# Fitting an antibody around an arginine on a DUF192 protein

An arginine projects from a loop of a bacterial DUF192 domain-containing protein, with tryptophan, phenylalanine, histidine and another arginine as neighbors. This loop and the nearby strands were the target for an antibody Fv, which a script altered one design at a time. Every structure here was computed, and each verdict came from a predicted interface score, with no affinity measured.

Target sequence: MSRAERVFGPGPHTLTCDGRAVAPVAVAETSATRGKGLSGTDRVEGALWITRCPSVHMVGMRYPIDVAVVDRDGVVLLVKTIKPWTGGTWFRRHASATVEAPAGAMASWGVVPGSRLAVDRSRAHASGEDR

Starting antibody: VH: QVQLVQSGAEVKKPGASVKVSCKASGYNLLQDLIHWVRQAPGQRLEWMGDIYMASGTKGYNQKFKGRVTITRDTSASTAYMELSSLRSEDTAVYYCARDLDQQGLSWGQGTLVTVSS VL: DIVMTQSPLSLPVTPGEPASISCRSRQSLVDSNGNTYLAWYLQKPGQSPQLLIYKGSNRASGVPDRFSGSGSGTDFTLKISRVEAEDVGVYYCFQSLGETLTFGGGTKLEIK

Modelled complex:
Amino acid sequence: MSRAERVFGPGPHTLTCDGRAVAPVAVAETSATRGKGLSGTDRVEGALWITRCPSVHMVGMRYPIDVAVVDRDGVVLLVKTIKPWTGGTWFRRHASATVEAPAGAMASWGVVPGSRLAVDRSRAHASGEDR
Amino acid sequence: QVQLVQSGAEVKKPGASVKVSCKASGYNLLQDLIHWVRQAPGQRLEWMGDIYMASGTKGYNQKFKGRVTITRDTSASTAYMELSSLRSEDTAVYYCARDLDQQGLSWGQGTLVTVSS
Amino acid sequence: DIVMTQSPLSLPVTPGEPASISCRSRQSLVDSNGNTYLAWYLQKPGQSPQLLIYKGSNRASGVPDRFSGSGSGTDFTLKISRVEAEDVGVYYCFQSLGETLTFGGGTKLEIK
């Protein structure tokens, strides 16, 4: 007997780090998708880029994630692994967007403060649902 | 507890520049956001700007635009604030502070800069 | 810039009596996620500012429970239930929501 697993992603776009493709990425651009984030899921495949998101909240999160906070140019201000139930939101000055990923993923992709992250929409990536 | 240590007091003439340093004893500031704040005698605290130590991303109070330069040296784990074209009104104590991510600021000891003819 | 207005400017208090300091901002310091970007600092004579309250109402580590912060939106209050001689200094409210960080004008607490 097992519970249904809800997996976020993978998104249709490509996340790049200093020009290198590192993962598929979804982009949350509406107020609903930006507010929901990864809440209500059991794990994430690839990354989630949340636009106009200077802070991270962990409401409804069931698993640890890696978070990179970027400025308006995509430059990483900080990288942190956030455990579920460790609190609400935190805010970083000069932040423009938040990138969420599986715990450990930022390290494996070589994402550090000062890296430049971007979404490459010119390369489609396979996903479970395409729209 | 992280203790920020700033460079010593300075006496300057009008028109000169001053550069104040800030680092932590036994702690690497590389993951920190560092603020600069000043306080003239009898006046309120006044934010001057900030810098992310790792990325070098910085912001300035527009009041000081063109006169303040905030930099860092990642290998020395040190933040710097330079104020140019000094005037007597710039006489103040200059503080650096660590941003504790909505848990307030943790302040250095302050550096007195006196600008006099 | 978010203007921060404190009152009173000077607060003489008899030891053992309560004190209350008001801070008003020109715009809300609470964001859409419910975060409050208001802190209180005490600057004792000859010292750097030290944190008393963050997020509007949370006491910083080591701060006595006679200090409490309250309020929301644009109106915030720092209370000291029983003033002690060591509480002398200038109290500042501080906002970190705006692009420019700003402080209140200060409230000088004195023992009379």

H: and L: mark the antibody's heavy and light chains, and residues without a prefix belong to the target. Numbering runs sequentially along each chain and follows no antibody scheme.

In the starting model, that central arginine, Arg93, formed a salt bridge with H:Asp50, lay against H:Leu33, H:Tyr52 and L:Leu101, and hydrogen-bonded to the backbone of L:Gly98 and L:Glu99. Each design was built from and compared with the template, meaning the best sequence up to that point.

## 1. H:G59I and H:D101K

This pair scored far below the template. H:Gly59 in CDR-H2 had grazed His94, while H:Asp101 in CDR-H3 sat at the edge of Trp90 and Arg92. The variant gave no reliable pose, so its contacts are unknown. Lysine near Arg92 may have brought like charges together, or isoleucine may have crowded His94.

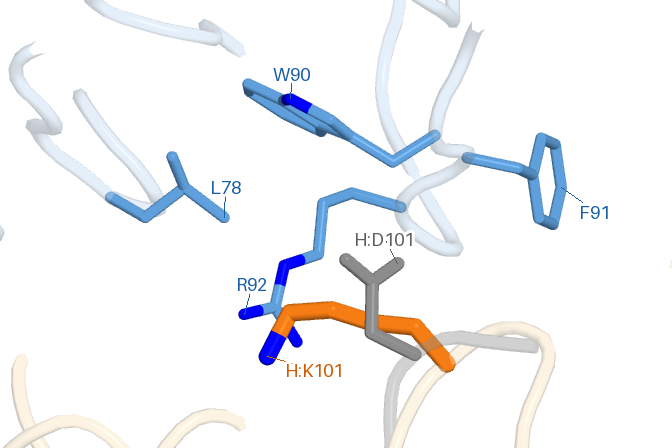
H:D101K overlaid on the template's pose near Trp90, Phe91 and Arg92, with the old side chain gray, the new one orange and target residues blue. Dashes in these pictures mark polar contacts in a single prediction; the text goes by what most predictions agree on, which may be fewer bonds.

## 2. H:D50I and H:G59R

Predicted binding was sharply reduced, and the complex could not be modelled with confidence. H:Asp50 in CDR-H2 had both paired with Arg93 and hydrogen-bonded to His94. Isoleucine can do neither, and arginine at H:59 added positive charge close by. Losing the carboxylate is a plausible cause, though it was not tested alone.

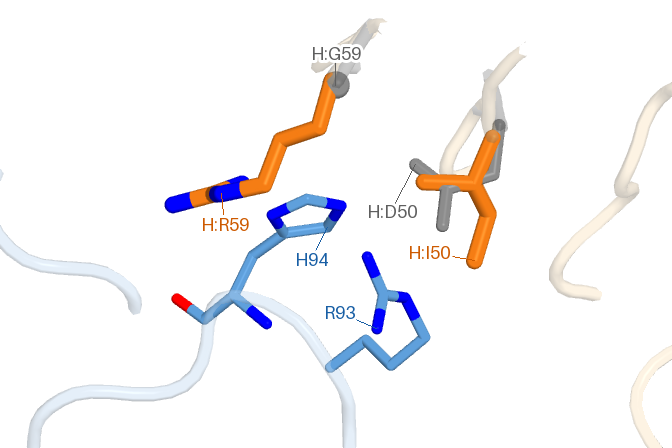
H:D50I and H:G59R overlaid on the template's pose beside Arg93 and His94.

## 3. H:Y52F and L:Y37H

With these substitutions, the antibody was predicted to bind much more weakly. H:Tyr52 in CDR-H2 had rested against Leu77, Arg93 and His94 and hydrogen-bonded to the Arg93 backbone, while L:Tyr37 in CDR-L1 leaned on Phe91. Phenylalanine lacks the hydroxyl, and histidine offers Phe91 a smaller, more polar ring. No dependable pose emerged to show which mattered.

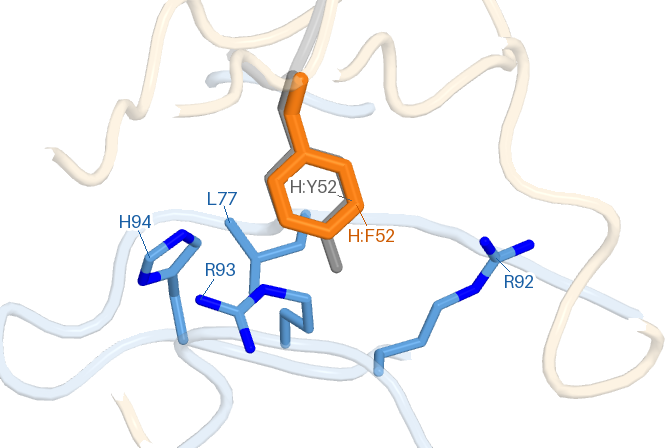
H:Y52F overlaid on the template's pose among Leu77, Arg92, Arg93 and His94.

## 4. L:G98T and L:L101F

These CDR-L3 substitutions were inferior by the score. L:Thr98 kept the backbone hydrogen bond to Arg93, and L:Phe101 lay against that arginine as leucine had. The contacts therefore do not explain the decline, although both residues grew and space around Arg93 may be limited.

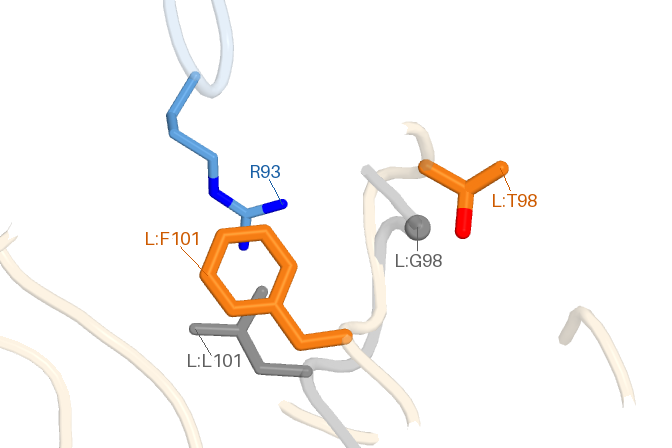
L:G98T and L:L101F next to Arg93.

## 5. H:Q102W and L:T100P

The combination was predicted to destabilize the complex severely, and it yielded no trustworthy pose. H:Gln102 in CDR-H3 had touched Phe91, whereas L:Thr100 in CDR-L3 had no consistent target contact. Tryptophan may have been too bulky, or proline may have bent the neighboring backbone that held Arg93.

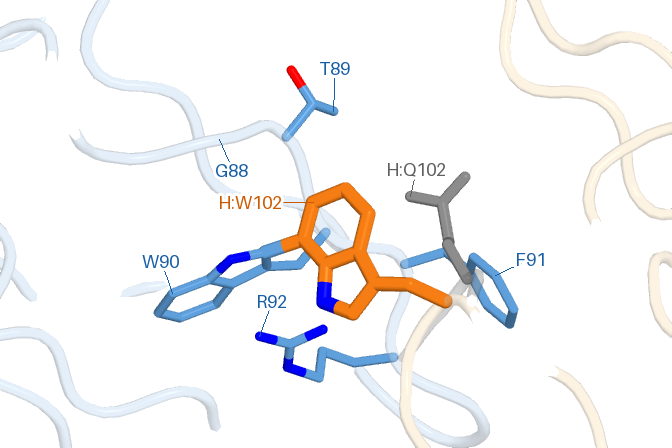
H:Q102W beside Thr89, Trp90, Phe91 and Arg92.

## 6. H:S55A

This CDR-H2 substitution scored above the template. Serine and alanine both only brushed Val75, Val76, Leu77 and Gly114. Elsewhere, H:Thr57 settled against Asp71 and H:Gln102 lost its packing on Phe91. The local contacts do not account for the gain, but a methyl group plausibly suits this greasy strand better than a hydroxyl, which is costly to strip of water. H:S55A was carried forward.

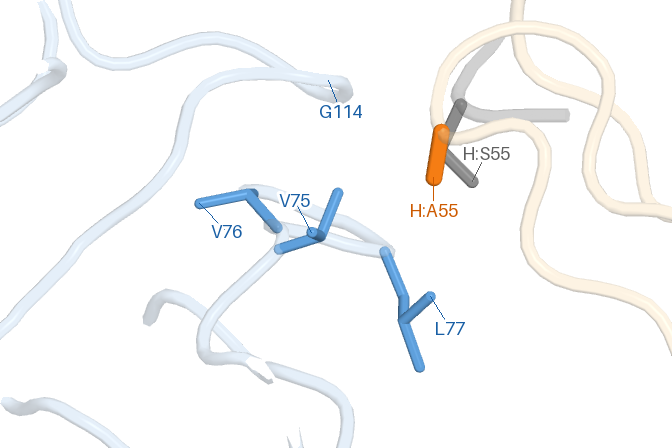
H:S55A facing Val75, Val76, Leu77 and Gly114.

## 7. H:A54G and L:L101V

Predicted binding improved with this pair. Both residues shrank and drew back from the target: H:54 in CDR-H2 went from pressing on Pro113 to skimming Pro113 and Gly114, and L:101 kept only a faint contact with Arg93.

The new contacts appeared in CDR-H1, where H:Gln31 packed against Leu78, hydrogen-bonded to the Val79 backbone and used its own backbone to bond with Arg92. H:Gln102, meanwhile, came off Trp90. Trimming side chains may have let the antibody seat differently, though neither substitution can claim the credit alone. Both entered the template.

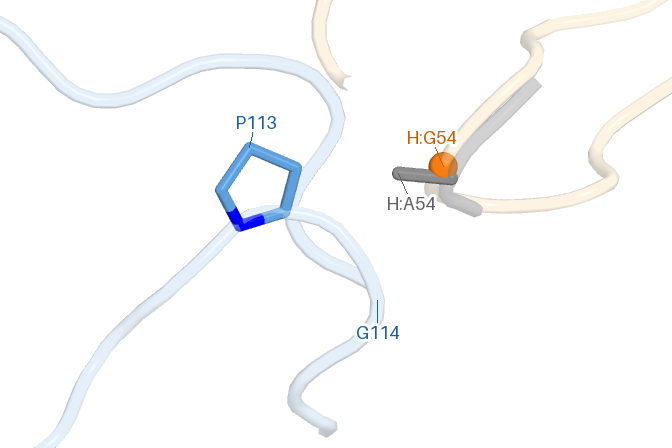
H:A54G near Pro113 and Gly114.

## 8. H:G54A and H:G59F

The resulting design scored below the template. The restored H:Ala54 met Pro113 again, and H:Phe59 reached Leu77 and His94, where glycine had only grazed the histidine. H:Tyr52 and H:Ala55 also gained packing, and L:Glu99 formed a salt bridge with Arg72.

However, H:Gln31 lost its hold on Leu78, Val79 and Pro113. This suggests that added bulk in CDR-H2 shifted the antibody, and that the fresh contacts were a poor trade for those of the glutamine.

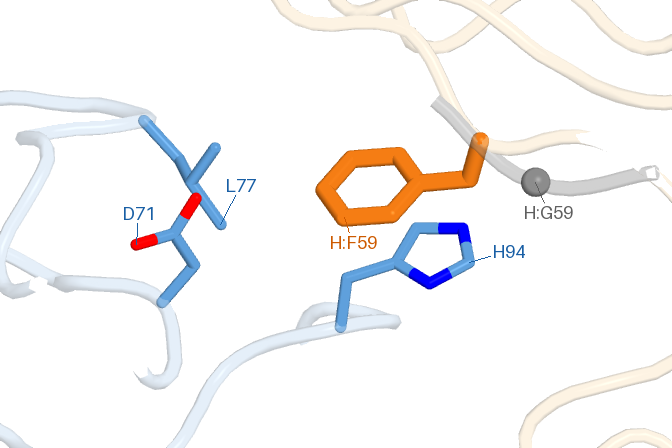
H:G59F alongside Asp71, Leu77 and His94.

## 9. H:Y52E and L:N33A

This design was predicted to bind more weakly. H:Glu52 stayed against Leu77 and His94 and made a salt bridge with Arg92, but gave up tyrosine's packing and hydrogen bond at Arg93. In CDR-L1, alanine lost the contact L:Asn33 had made with Thr89.

H:Gln102 regained Trp90, while H:Thr57 left Leu77 and H:Asp101 stopped packing on Arg92. A charge beside hydrophobic Leu77 may have cost more than the salt bridge returned, though the light-chain loss could also be responsible.

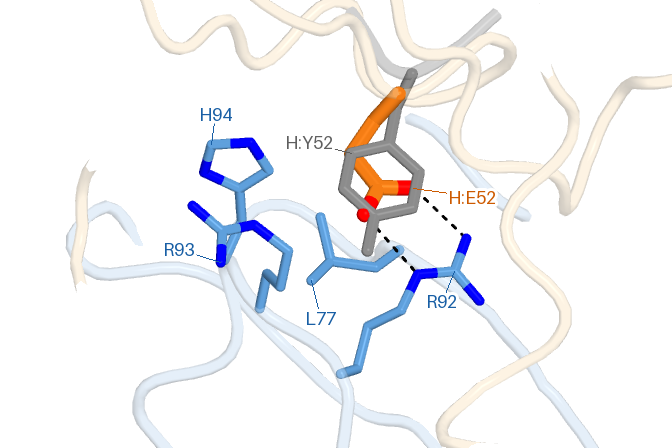
H:Y52E among Leu77, Arg92, Arg93 and His94.

## 10. H:Y52F and L:G98E

Together, these were far inferior by the score. H:Phe52 retained Leu77 and His94 but lost tyrosine's interactions with Arg93. L:Glu98 hardly reached Arg93, despite its complementary charge, and the backbone hydrogen bond made by glycine disappeared. H:Gln31 also lost its bond to Arg92, while H:Gln102 picked up Trp90. Loosening Arg93 from both chains at once may explain the size of the drop.

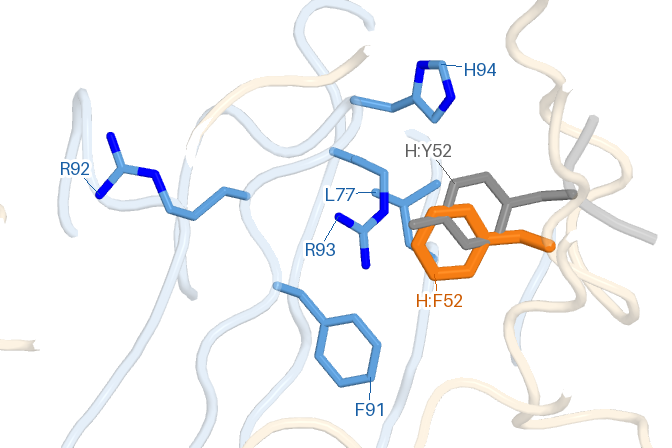
H:Y52F with Leu77, Phe91, Arg92, Arg93 and His94.

## 11. H:Y52A and H:D101L

The antibody carrying this pair was predicted to bind more tightly. H:Ala52 gave up the tyrosine's packing and hydrogen bond, keeping just a light touch on Leu77. H:Leu101 surrendered the aspartate's salt bridge with Arg92 but packed against both Trp90 and Arg92. Further packing appeared between H:Leu33 and Arg92, H:Ala55 and Val75, and H:Gln102 and Trp90.

Leucine suits an indole ring and the hydrocarbon stretch of an arginine, and removing the tyrosine may have let other residues move closer. The two effects cannot be separated, but the tyrosine was evidently dispensable here, so its missing hydrogen bond is an incomplete explanation for designs 3, 9 and 10. Both substitutions were kept.

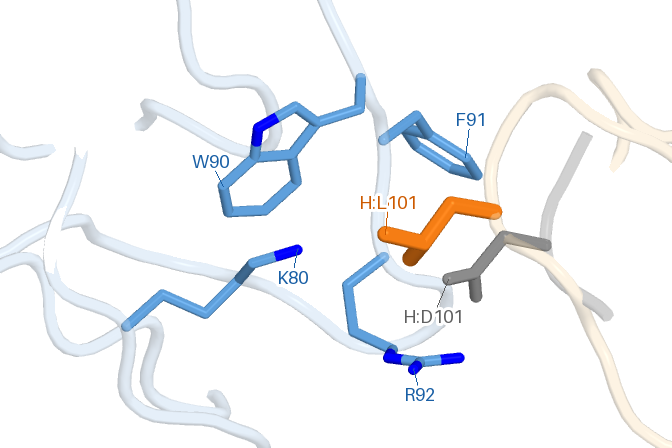
H:D101L beside Lys80, Trp90, Phe91 and Arg92.

## 12. H:A55R and L:N35Y

Predicted binding fell steeply, and no convincing pose remained. H:Ala55 had been nestled against Val75 and Leu77, and L:Asn35 in CDR-L1 against Thr89. A long, charged arginine seems ill suited to that hydrophobic spot, although tyrosine could equally have crowded Thr89.

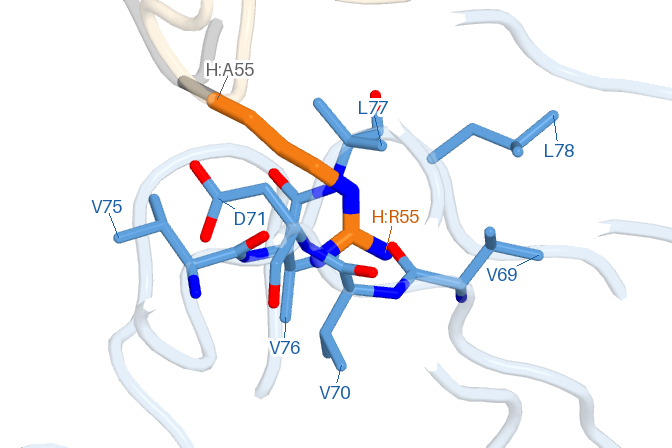
H:A55R overlaid on the template's pose near Asp71, Val75, Val76 and Leu77.

## 13. L:S96R

This lone CDR-L3 substitution scored far below the template. Like serine, the arginine made only glancing contact with Phe91 and Arg93. H:Trp47 gained packing on Arg93, and H:Leu33 lost it on Arg92. Such modest changes hardly explain the result, but a bulky positive residue near Arg93 could have repelled it or disturbed the antibody loops around it.

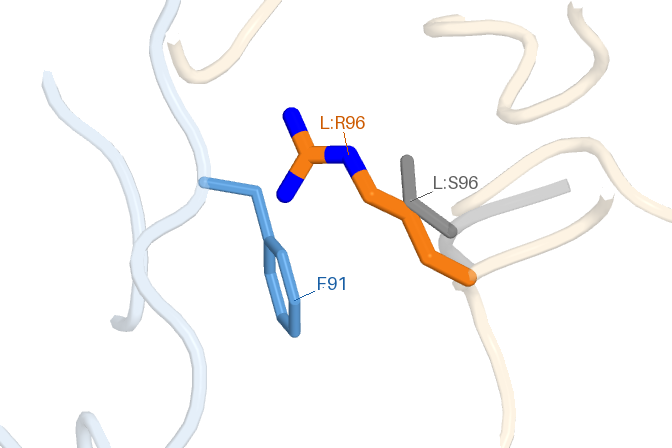
L:S96R next to Phe91.

## 14. H:G54K and H:D99N

These substitutions were predicted to destabilize the complex greatly, leaving its pose uncertain. H:Gly54 had lain just within reach of Pro113 and Gly114, and H:Asp99 in CDR-H3 had formed a salt bridge with Arg92. Asparagine keeps the shape of aspartate without its charge, and lysine needs much more room than glycine. Either change could have done the damage.

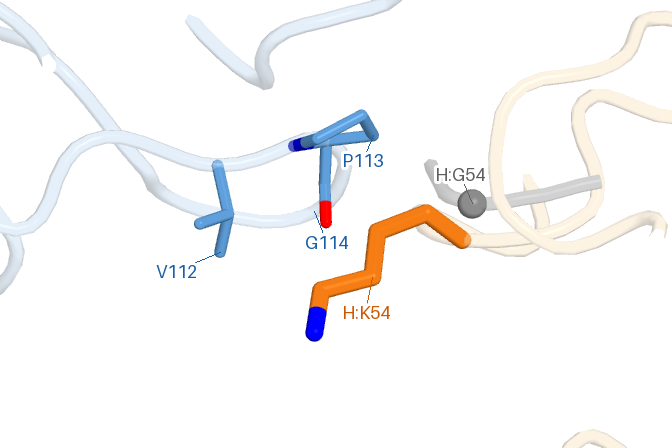
H:G54K overlaid on the template's pose by Val112, Pro113 and Gly114.

## What the target favors

Design 11 was the best overall, combining H:Y52A, H:A54G, H:S55A, H:D101L and L:L101V. It scored far above the starting antibody, and its interface was modelled with confidence.

Final antibody: VH: QVQLVQSGAEVKKPGASVKVSCKASGYNLLQDLIHWVRQAPGQRLEWMGDIAMGAGTKGYNQKFKGRVTITRDTSASTAYMELSSLRSEDTAVYYCARDLLQQGLSWGQGTLVTVSS VL: DIVMTQSPLSLPVTPGEPASISCRSRQSLVDSNGNTYLAWYLQKPGQSPQLLIYKGSNRASGVPDRFSGSGSGTDFTLKISRVEAEDVGVYYCFQSLGETVTFGGGTKLEIK

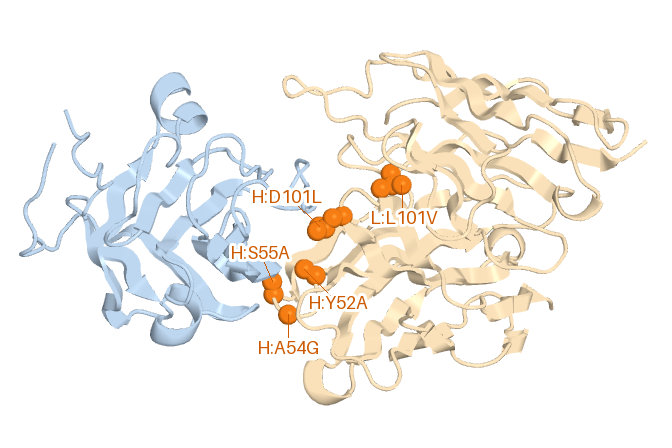
The final complex, with the target pale blue, the antibody pale orange and side chains that differ from the start as orange spheres.

The predictions favor acidic partners for the loop's arginines: H:Asp50 for Arg93 and neighboring His94, and H:Asp99 for Arg92. They also favor glycine at L:98, whose backbone joins that of L:Glu99 in holding Arg93. Around these polar anchors, the best model used hydrophobic packing, with H:Leu33 against the arginines, H:Leu101 against Trp90 and Arg92, and L:Tyr37 against Phe91. H:Gln102 and L:Asn35 covered the Thr89 end of the loop.

Along the strands, the predictions favor a compact CDR-H2, with alanine at H:52 and H:55 and glycine at H:54 and H:59. Polar residues that can also pack completed this side, H:Thr57 bonding to Asp71 and H:Gln31 to the Val79 backbone.

The predictions argue against extra bulk around Arg93 or in CDR-H2, and against new positive charge, since every design that introduced lysine or arginine scored far lower. Most substitutions came in pairs, so only the predicted gain from H:S55A and the predicted loss from L:S96R can be assigned to a single residue.